A helical minibinder against a DUF2141 domain protein

The target is a DUF2141 domain-containing protein from Bacteroidota, with the sequence: MKTITTIIALLLFVNFTQAQETNTGKTITVKINNIANNNGQILVSLNNEATFMKGKGIQNLKSTIENGSVILTFKNVEPGIYAIIAFHDENSNNQMDFETNGIPKESYGASNNDMSFGPPQFNTAKFQVRDEDVALNIKL

The starting design is a minibinder of 65 residues: MSIEELVELFLRAVEEGAPPDVVERVWRELDEEFRRAAELFDDVEIAILGFMIKWEYYEWRRRNQ

Computed backbone of the complex, before any changes:
């Protein structure tokens, strides 16, 4: 009984300490205009260098589309270097559809709107969060 | 095997240059799990993970035609 009580108390202490470290709370507002149609949903992924194009982001959001545009807001973002990927999931199947030749069928974009051929690159898409909220436009 | 374990296995197999038939086998299992999860859950994190891993698979397939 003593060992279990000690482990529970330690776990609670660690969780409390972590919560105190996350509070500087900047926002990143992402606006996407001129979306091809209002079908389905937009998915956006906030990443750092470790997560970019390797899985889910550190924060992930989705929204329906109104009049060819969306606005999404990542909250509680610590100062650092990030990149954003956005996708148009036109049929709301929560999957990316690909052409038989391996090209994505659905529109996507990344922060800084680099139109280079191939998958987005972190060094091209990266931006910094410092002392102020950030607003970005992403083109699909 | 969980989706996260299959993702790790798939990404490792690609990075380490596993034989193509091994990568394809892991991919088939992973793709089925994503399809099942997409039907059962409205989970943005699973959806984005699936997008990224499917993109990685097609990039790998393009290199290994």
């Amino acid at each position: 009984m003593k060992t279990i009580t000690t482990i529970i108390a330690l776990l609670l202490f660690v969780n409390f300490t972590q919560a105190q470290e996350t509070n500087t709370g900047k926002t990143i507002t992402v606006k996407i205009n001129n979306i091809a149609n209002n079908n389905g949903q937009i998915l956006v992924s906030l990443n750092n260098e470790a997560t970019f194009m390797k899985g889910k982001g550190i924060q992930n959001l989705k929204s329906t589309i109104e009049n060819g545009s969306v606005i999404l807001t990542f909250k509680n973002v610590e100062p650092g270097i990030y990149a954003i990927i956005a996708f148009h999931d036109e049929n709301s199947n929560n999957q990316m559809d690909f052409e038989t030749n391996g090209i994505p069928k659905e529109s996507y974009g990344a922060s800084n709107n680099d139109m280079s051929f191939g998958p987005p690159q972190f060094n091209t898409a990266k931006f910094q969060v410092r002392d102020e909220d950030v607003a970005l436009n992403i083109k699909l | 095997m969980s989706i996260e374990e299959l993702v790790e296995l798939f990404l490792r197999a690609v990075e380490e240059g596993a034989p193509p038939d091994v990568v394809e086998r892991v991919w088939r299992e992973l793709d089925e799990e994503f399809r099942r999860a997409a039907e059962l859950f409205d989970d943005v994190e699973i959806a984005i993970l699936g997008f990224m891993i499917k993109w990685e698979y097609y990039e790998w397939r393009r290199r290994n035609q």

The site combines strands and loops. The target's strands supply the hydrophobic Leu43, Ile85 and Phe87, along with Ser45, Asn60, Lys62 and Tyr108. Its loops add the stretch from Met53 to Lys56, another from Asn94 to Gly102, and the pair Pro119 and Pro120. The binder meets this surface mainly with its third helix, which presents Val44, Ile48, Phe51, Met52, Trp55 and Tyr58 on successive turns. Binder Asp42 and Glu45 form salt bridges with target Lys62 and Lys56, respectively.

The structures and all effects on binding are a prediction model's plausible estimates, and none has been measured. Each variant is made from, and compared with, the parent sequence, meaning the best design up to that point.

1. Arg62Ala is predicted to be tolerated, with binding about unchanged. Near the end of the binder's third helix, Arg62 donates a hydrogen bond to the backbone of target Gly102. Alanine has neither the reach nor the donor groups for this and makes no lasting contact with the target. The bond therefore seems to be worth little, perhaps because water serves equally well at the edge of an interface. The swap brings no gain and is not kept.

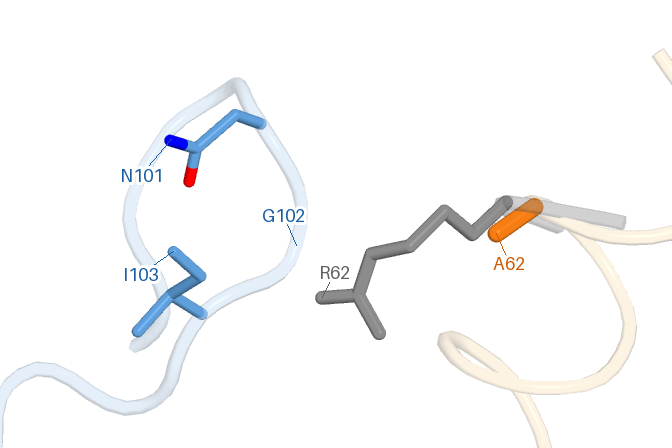
Arg62Ala is shown near target Asn101, Gly102 and Ile103, with the old side chain in gray, the new one in orange and the target's residues in blue. Only one of the repeated predictions is pictured each time, with dashes for its possible hydrogen bonds; the text follows the consensus of the predictions, so the two can differ.

2. Phe51Tyr + Lys54Arg is predicted to weaken binding. Binder Phe51 sits in the middle of the interface against target Leu43, Phe87, Gln95 and Met96. Tyrosine keeps these neighbours, reaches target Asn94, and adds hydrogen bonds to target Asp89, Glu106 and the Gln95 backbone. Arginine at binder position 54 does what lysine did, bonding to the backbone of target Met96 and resting against Phe98. The new hydrogen bonds may fail to repay the cost of taking polar groups out of water, although the effects of the two swaps cannot be separated. The parent sequence stands.

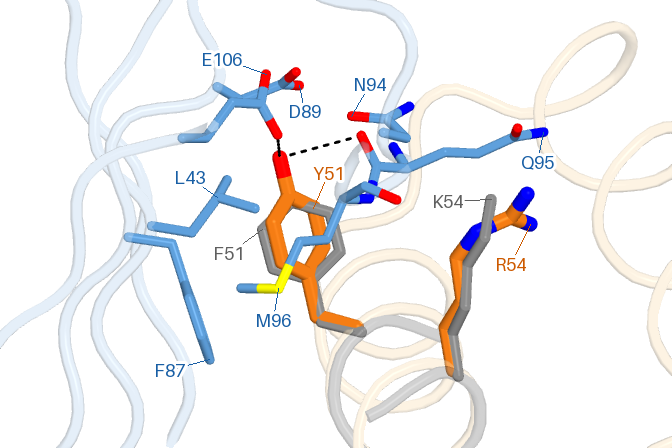
Phe51Tyr + Lys54Arg is shown among target Leu43, Phe87, Asp89, Asn94, Gln95, Met96 and Glu106.

3. With Ile48Gln + Arg62Lys, the design is far less likely to bind, by the model. Binder Ile48 lies over the target's strands, touching Leu43, Ser45 and Asn60. Glutamine contacts target Leu43, Val44, Ser45 and Phe87 and forms a hydrogen bond to the Leu43 backbone. The binder's new Lys62 only grazes target Asn101 and Gly102, without the bond that arginine made. Since alanine is tolerated at that position, suspicion falls on Ile48Gln, which puts a polar amide where a branched hydrocarbon covered the strands. New contacts elsewhere do not make up the loss, and both swaps are dropped.

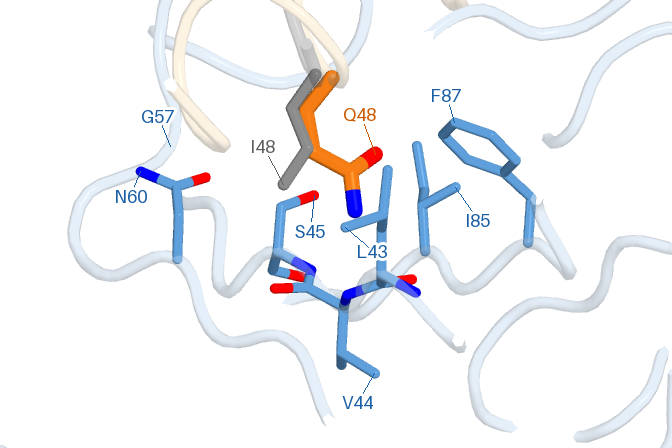
Ile48Gln is shown with target Leu43, Val44, Ser45, Asn60 and Phe87.

4. Met52Glu leaves predicted binding about where it was. Binder Met52 touches target Met53, Gly55, Ile85 and Phe87. Of these, glutamate keeps only Met53, but it also gains a hydrogen bond to that residue's backbone. Among other small shifts, Glu4 and Leu11 of the binder's first helix come against target Lys56 and Lys54, respectively. These gains may offset the lost hydrophobic contact, and the result suggests that methionine is not essential here. The parent sequence is retained.

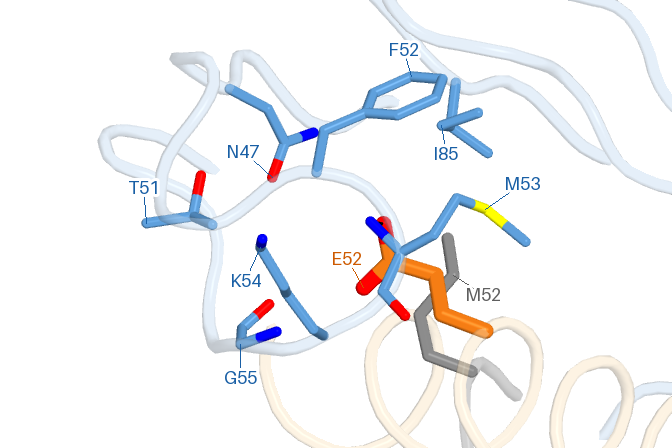
Met52Glu is shown beside target Phe52, Met53, Lys54, Gly55 and Ile85.

5. The pair Asp42His + Glu59Leu is predicted to be damaging. Binder Asp42, in the loop leading into the third helix, pairs with the positive charge of target Lys62. Histidine gives up this salt bridge and forms a hydrogen bond to target Asn94. At binder position 59, leucine leans on target Pro119 just as glutamate did. The missing charge pair is the most evident explanation, though a cost from the leucine cannot be excluded. Neither swap is carried forward.

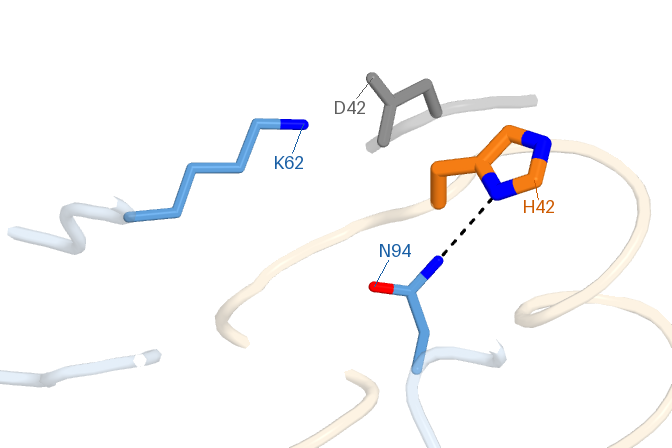
Asp42His is shown with target Lys62 and Asn94.

6. Asp42Gln, made alone, is predicted to weaken binding. The salt bridge to target Lys62 disappears, and the binder's glutamine is linked to that residue by a backbone hydrogen bond instead. With no second swap involved, the loss can be assigned to this loop position, where a longer, neutral side chain appears to be a poor substitute for aspartate. The parent sequence keeps Asp42.

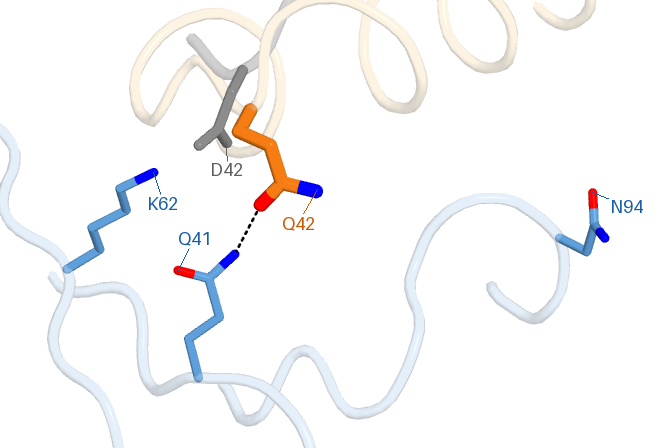
Asp42Gln is shown near target Gln41, Lys62 and Asn94.

7. The variant Met52Leu + Tyr58Asp is less likely to bind, by the model. Leucine at binder position 52 still meets target Met53, Gly55 and Phe87 but no longer reaches Ile85. Farther along the helix, binder Tyr58 lies against target Phe98 and Gly102, whereas aspartate makes only glancing contact with target Gly102 and Pro104. A short carboxylate cannot cover a phenyl ring as another aromatic side chain can, which plausibly accounts for some of the loss, but either swap could contribute. The variant is set aside.

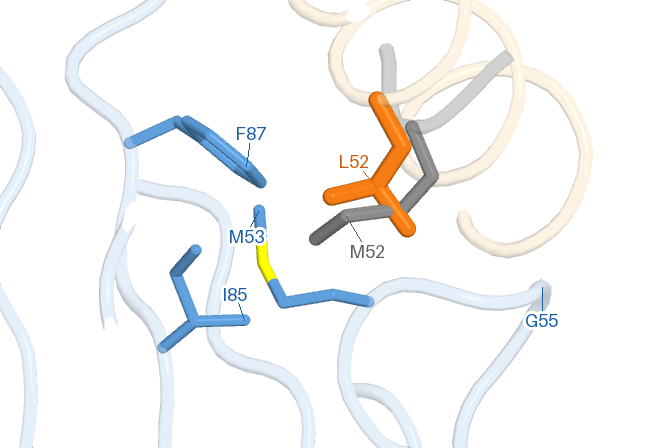
Met52Leu is shown with target Met53, Gly55, Ile85 and Phe87.

8. Asp42Glu is predicted to be damaging. Glutamate preserves the salt bridge with target Lys62 and adds a backbone hydrogen bond to it, so the contacts do not explain the result. Taken with the histidine and glutamine variants, it suggests that charge alone is not enough at binder position 42. The shorter aspartate may suit the shape of the loop better, or lose less freedom on pairing. It stays in the parent sequence.

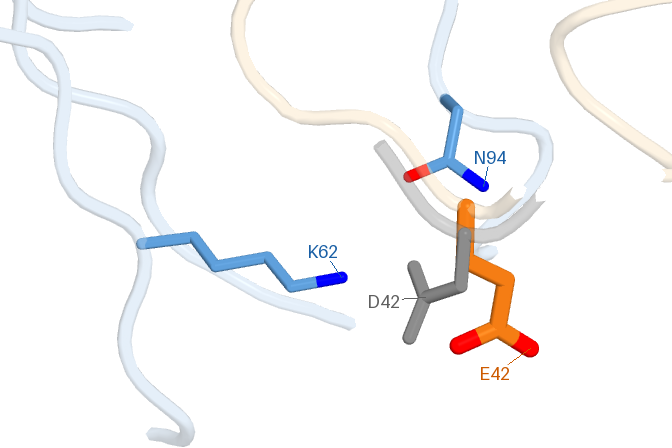
Asp42Glu is shown next to target Lys62 and Asn94.

9. Trp55Tyr is predicted to weaken binding. Binder Trp55 occupies a broad, largely nonpolar patch made of target Met53, Phe87, Phe98, Pro104, Tyr108, Pro119 and Pro120. Tyrosine retains most of these partners and forms a hydrogen bond with target Tyr108, but it loses touch with Phe87. A reasonable inference is that nonpolar contact extending to target Phe87 is worth more here than an added polar bond. The swap is not adopted.

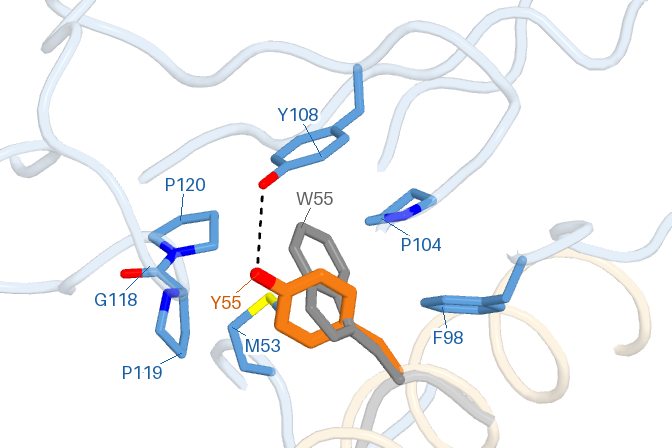
Trp55Tyr is shown among target Met53, Phe98, Pro104, Tyr108, Pro119 and Pro120.

10. Trp55Thr makes the design less likely to bind, by the model. Where the binder's tryptophan spanned the whole patch, threonine merely brushes target Met53 and Phe98. The small side chain probably leaves hydrophobic surface uncovered, and its branching close to the backbone is also generally unfavorable in a helix. The parent sequence is again unchanged.

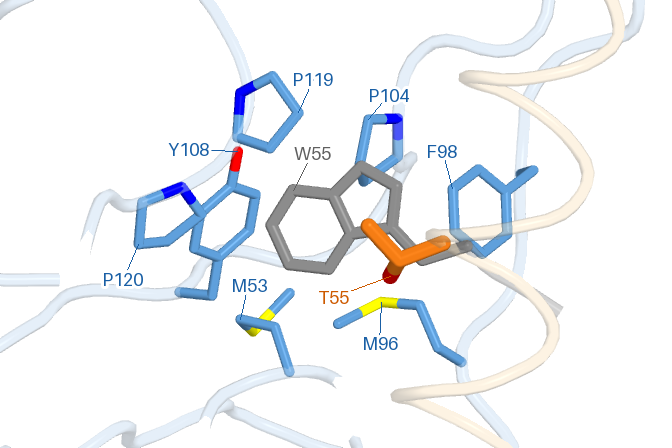
Trp55Thr is shown with target Met53, Met96, Phe98, Tyr108 and nearby prolines.

11. Combining Phe51Leu + Met52Glu is predicted to be damaging. Leucine at binder position 51 keeps target Phe87 and Met96 but loses Leu43 and Gln95. The glutamate next to it touches only target Met53, this time without the backbone hydrogen bond. Because Met52Glu alone is tolerated, removal of the phenyl ring is the likelier cause, although thinning two adjacent hydrophobic contacts may cost more than either change would separately. Both swaps are discarded.

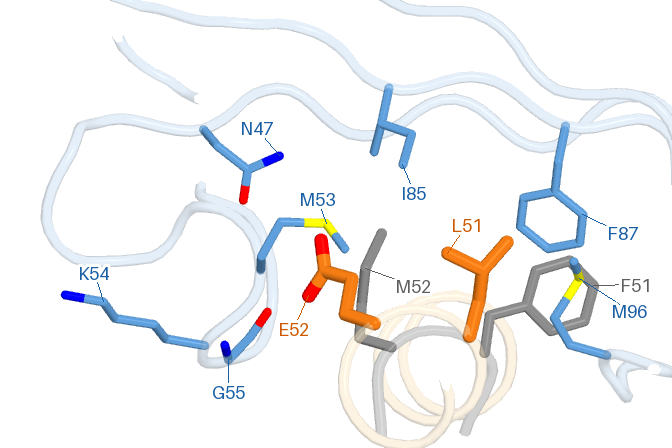
Phe51Leu + Met52Glu is shown with target Met53, Gly55, Ile85, Phe87 and Met96.

12. Glu4Phe + Met52Leu is predicted to weaken binding. In the binder's first helix, Glu4 hardly reaches target Lys56, and phenylalanine settles against it. Leucine at binder position 52 now contacts only target Met53, giving up Gly55, Ile85 and Phe87. The surrounding interface also shifts: binder Glu45 gains hydrogen bonds to the backbone of target Lys56 and Gly57, while binder Ile48 parts from target Asn60 and binder Trp55 from target Met53. Looser central packing may outweigh the gains, but leucine has appeared only in pairs, so its share is uncertain. Neither swap is kept.

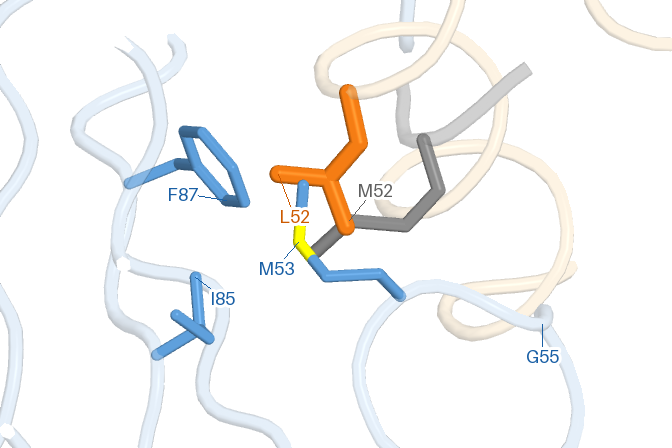
Met52Leu is shown beside target Met53, Gly55, Ile85 and Phe87.

13. Glu4Asp + Glu56Gln is predicted to strengthen binding. The shorter aspartate at binder position 4 has no persistent contact with the target. In the third helix, binder Glu56 had none either, but glutamine forms a hydrogen bond to the backbone of target Met53. An amide can donate a hydrogen bond, which a charged carboxylate cannot, and this offers a plausible reason for the gain, though neither swap is tested alone. Both enter the new parent sequence.

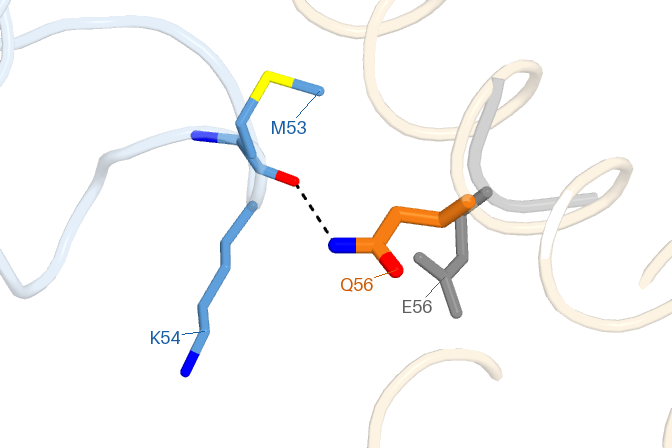
Glu56Gln is shown with target Met53 and Lys54.

14. With Trp55Met + Tyr58Phe, the design is more likely to bind, by the model. Methionine at binder position 55 holds on to target Met53, Phe87, Tyr108 and Pro119 and adds Met96, while letting go of Phe98, Pro104 and Pro120. Unlike tyrosine and threonine, this flexible nonpolar chain reaches target Phe87, which suggests that fit matters more than bulk. Binder Phe58 covers target Phe98 and Gly102 as tyrosine did, without the hydroxyl. Elsewhere, binder Asp4 gains a salt bridge to target Lys56, and binder Leu11 and Ile48 meet target Lys54 and Val44, respectively, while contacts with target Leu61 and Gly55 are reduced. Credit belongs to the pair, and this variant becomes the parent sequence.

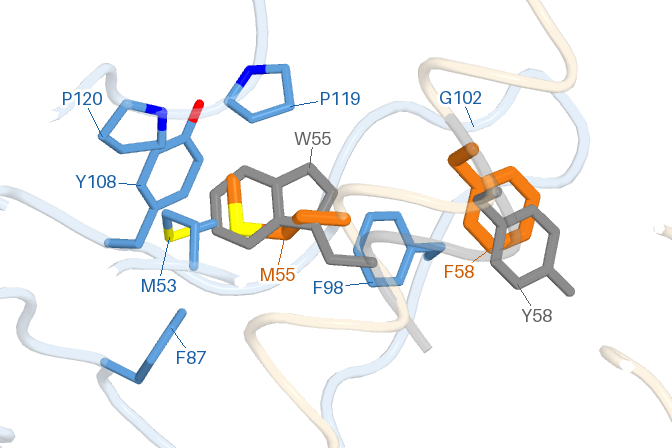
Trp55Met + Tyr58Phe is shown among target Met53, Phe87, Phe98, Gly102, Tyr108 and Pro119.

15. Ile53His + Arg61Tyr is predicted to be severely damaging. In the parent sequence, binder Ile53 rests against target Lys54, whereas histidine only skims Lys54 and Gly55. Binder Arg61 has marginal contact with target Thr100 and Gly102, and tyrosine finds no stable partner. The binder's first helix also loses its salt bridge to target Lys56 and its contact with target Lys54. A polar ring at binder position 53 may unsettle the way this target loop is held, although the tyrosine could also be responsible. The variant is dropped.

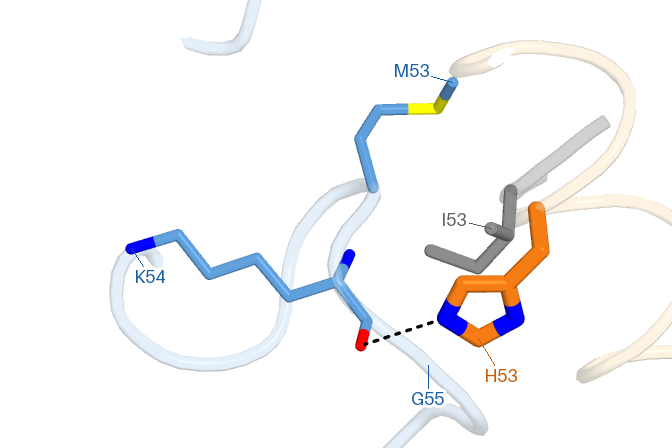
Ile53His is shown near target Met53, Lys54 and Gly55.

16. Ile53Met is predicted to be advantageous. The binder's new methionine lies against target Lys54, as isoleucine did, and binder Met52 loses its contact with target Ile85, so the contacts offer no clear reason for the gain. An unbranched nonpolar chain may follow the hydrocarbon part of the lysine more easily, and methionine generally suits a helix better than isoleucine does. The swap is carried forward.

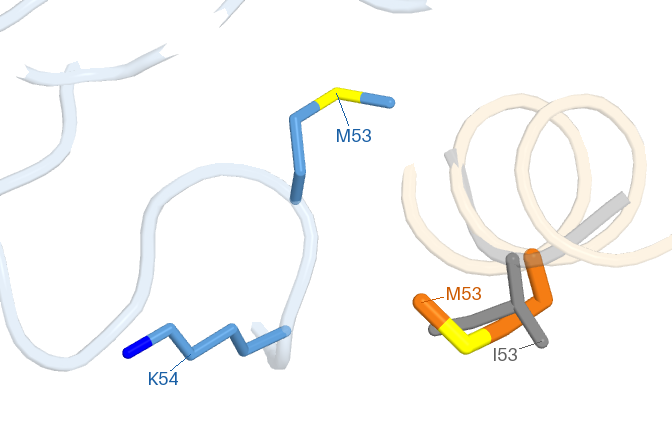
Ile53Met is shown with target Met53 and Lys54.

The best design overall is variant 16, which differs from the start by Glu4Asp + Ile53Met + Trp55Met + Glu56Gln + Tyr58Phe. By the model, it is far more likely to bind than the starting design, and its interface is predicted with confidence.

Its sequence is: MSIDELVELFLRAVEEGAPPDVVERVWRELDEEFRRAAELFDDVEIAILGFMMKMQYFEWRRRNQ

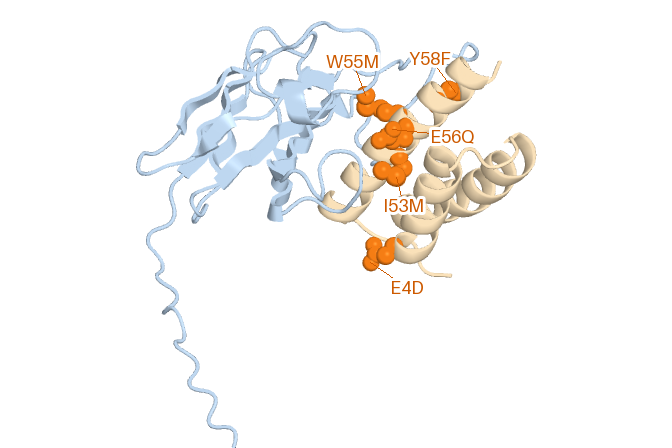
The final complex is shown with the target in pale blue, the binder in pale orange and the side chains that differ from the start as orange spheres.

Against this target, the predictions favor a helix with a continuous nonpolar face. Binder Ile48 covers the strands around target Leu43, binder Phe51 meets target Phe87 and Met96, and position 55 holds a hydrophobic side chain able to reach target Phe87. Methionine there does best in combination with Phe58, which keeps an aromatic ring against target Phe98.

Around this face, the predictions favor aspartate specifically at binder position 42, opposite target Lys62. The target loop from Met53 to Lys56 is best served by methionine at binder position 53 and by the pair Asp4 and Gln56, with binder Glu45 supplying another salt bridge to target Lys56. Binder positions 52 and 62 are more forgiving, accepting glutamate and alanine, respectively.

The changes to avoid, by the model, are glutamine or glutamate in place of binder Asp42, and tyrosine or threonine at position 55. Paired swaps also argue, less directly, against polar side chains at binder positions 48 and 53, tyrosine or leucine at 51, leucine at 52 and aspartate at 58. Extra hydrogen bonds are no guarantee of improvement: the variants that add them at binder positions 48, 51 and 55 are all predicted to bind more weakly.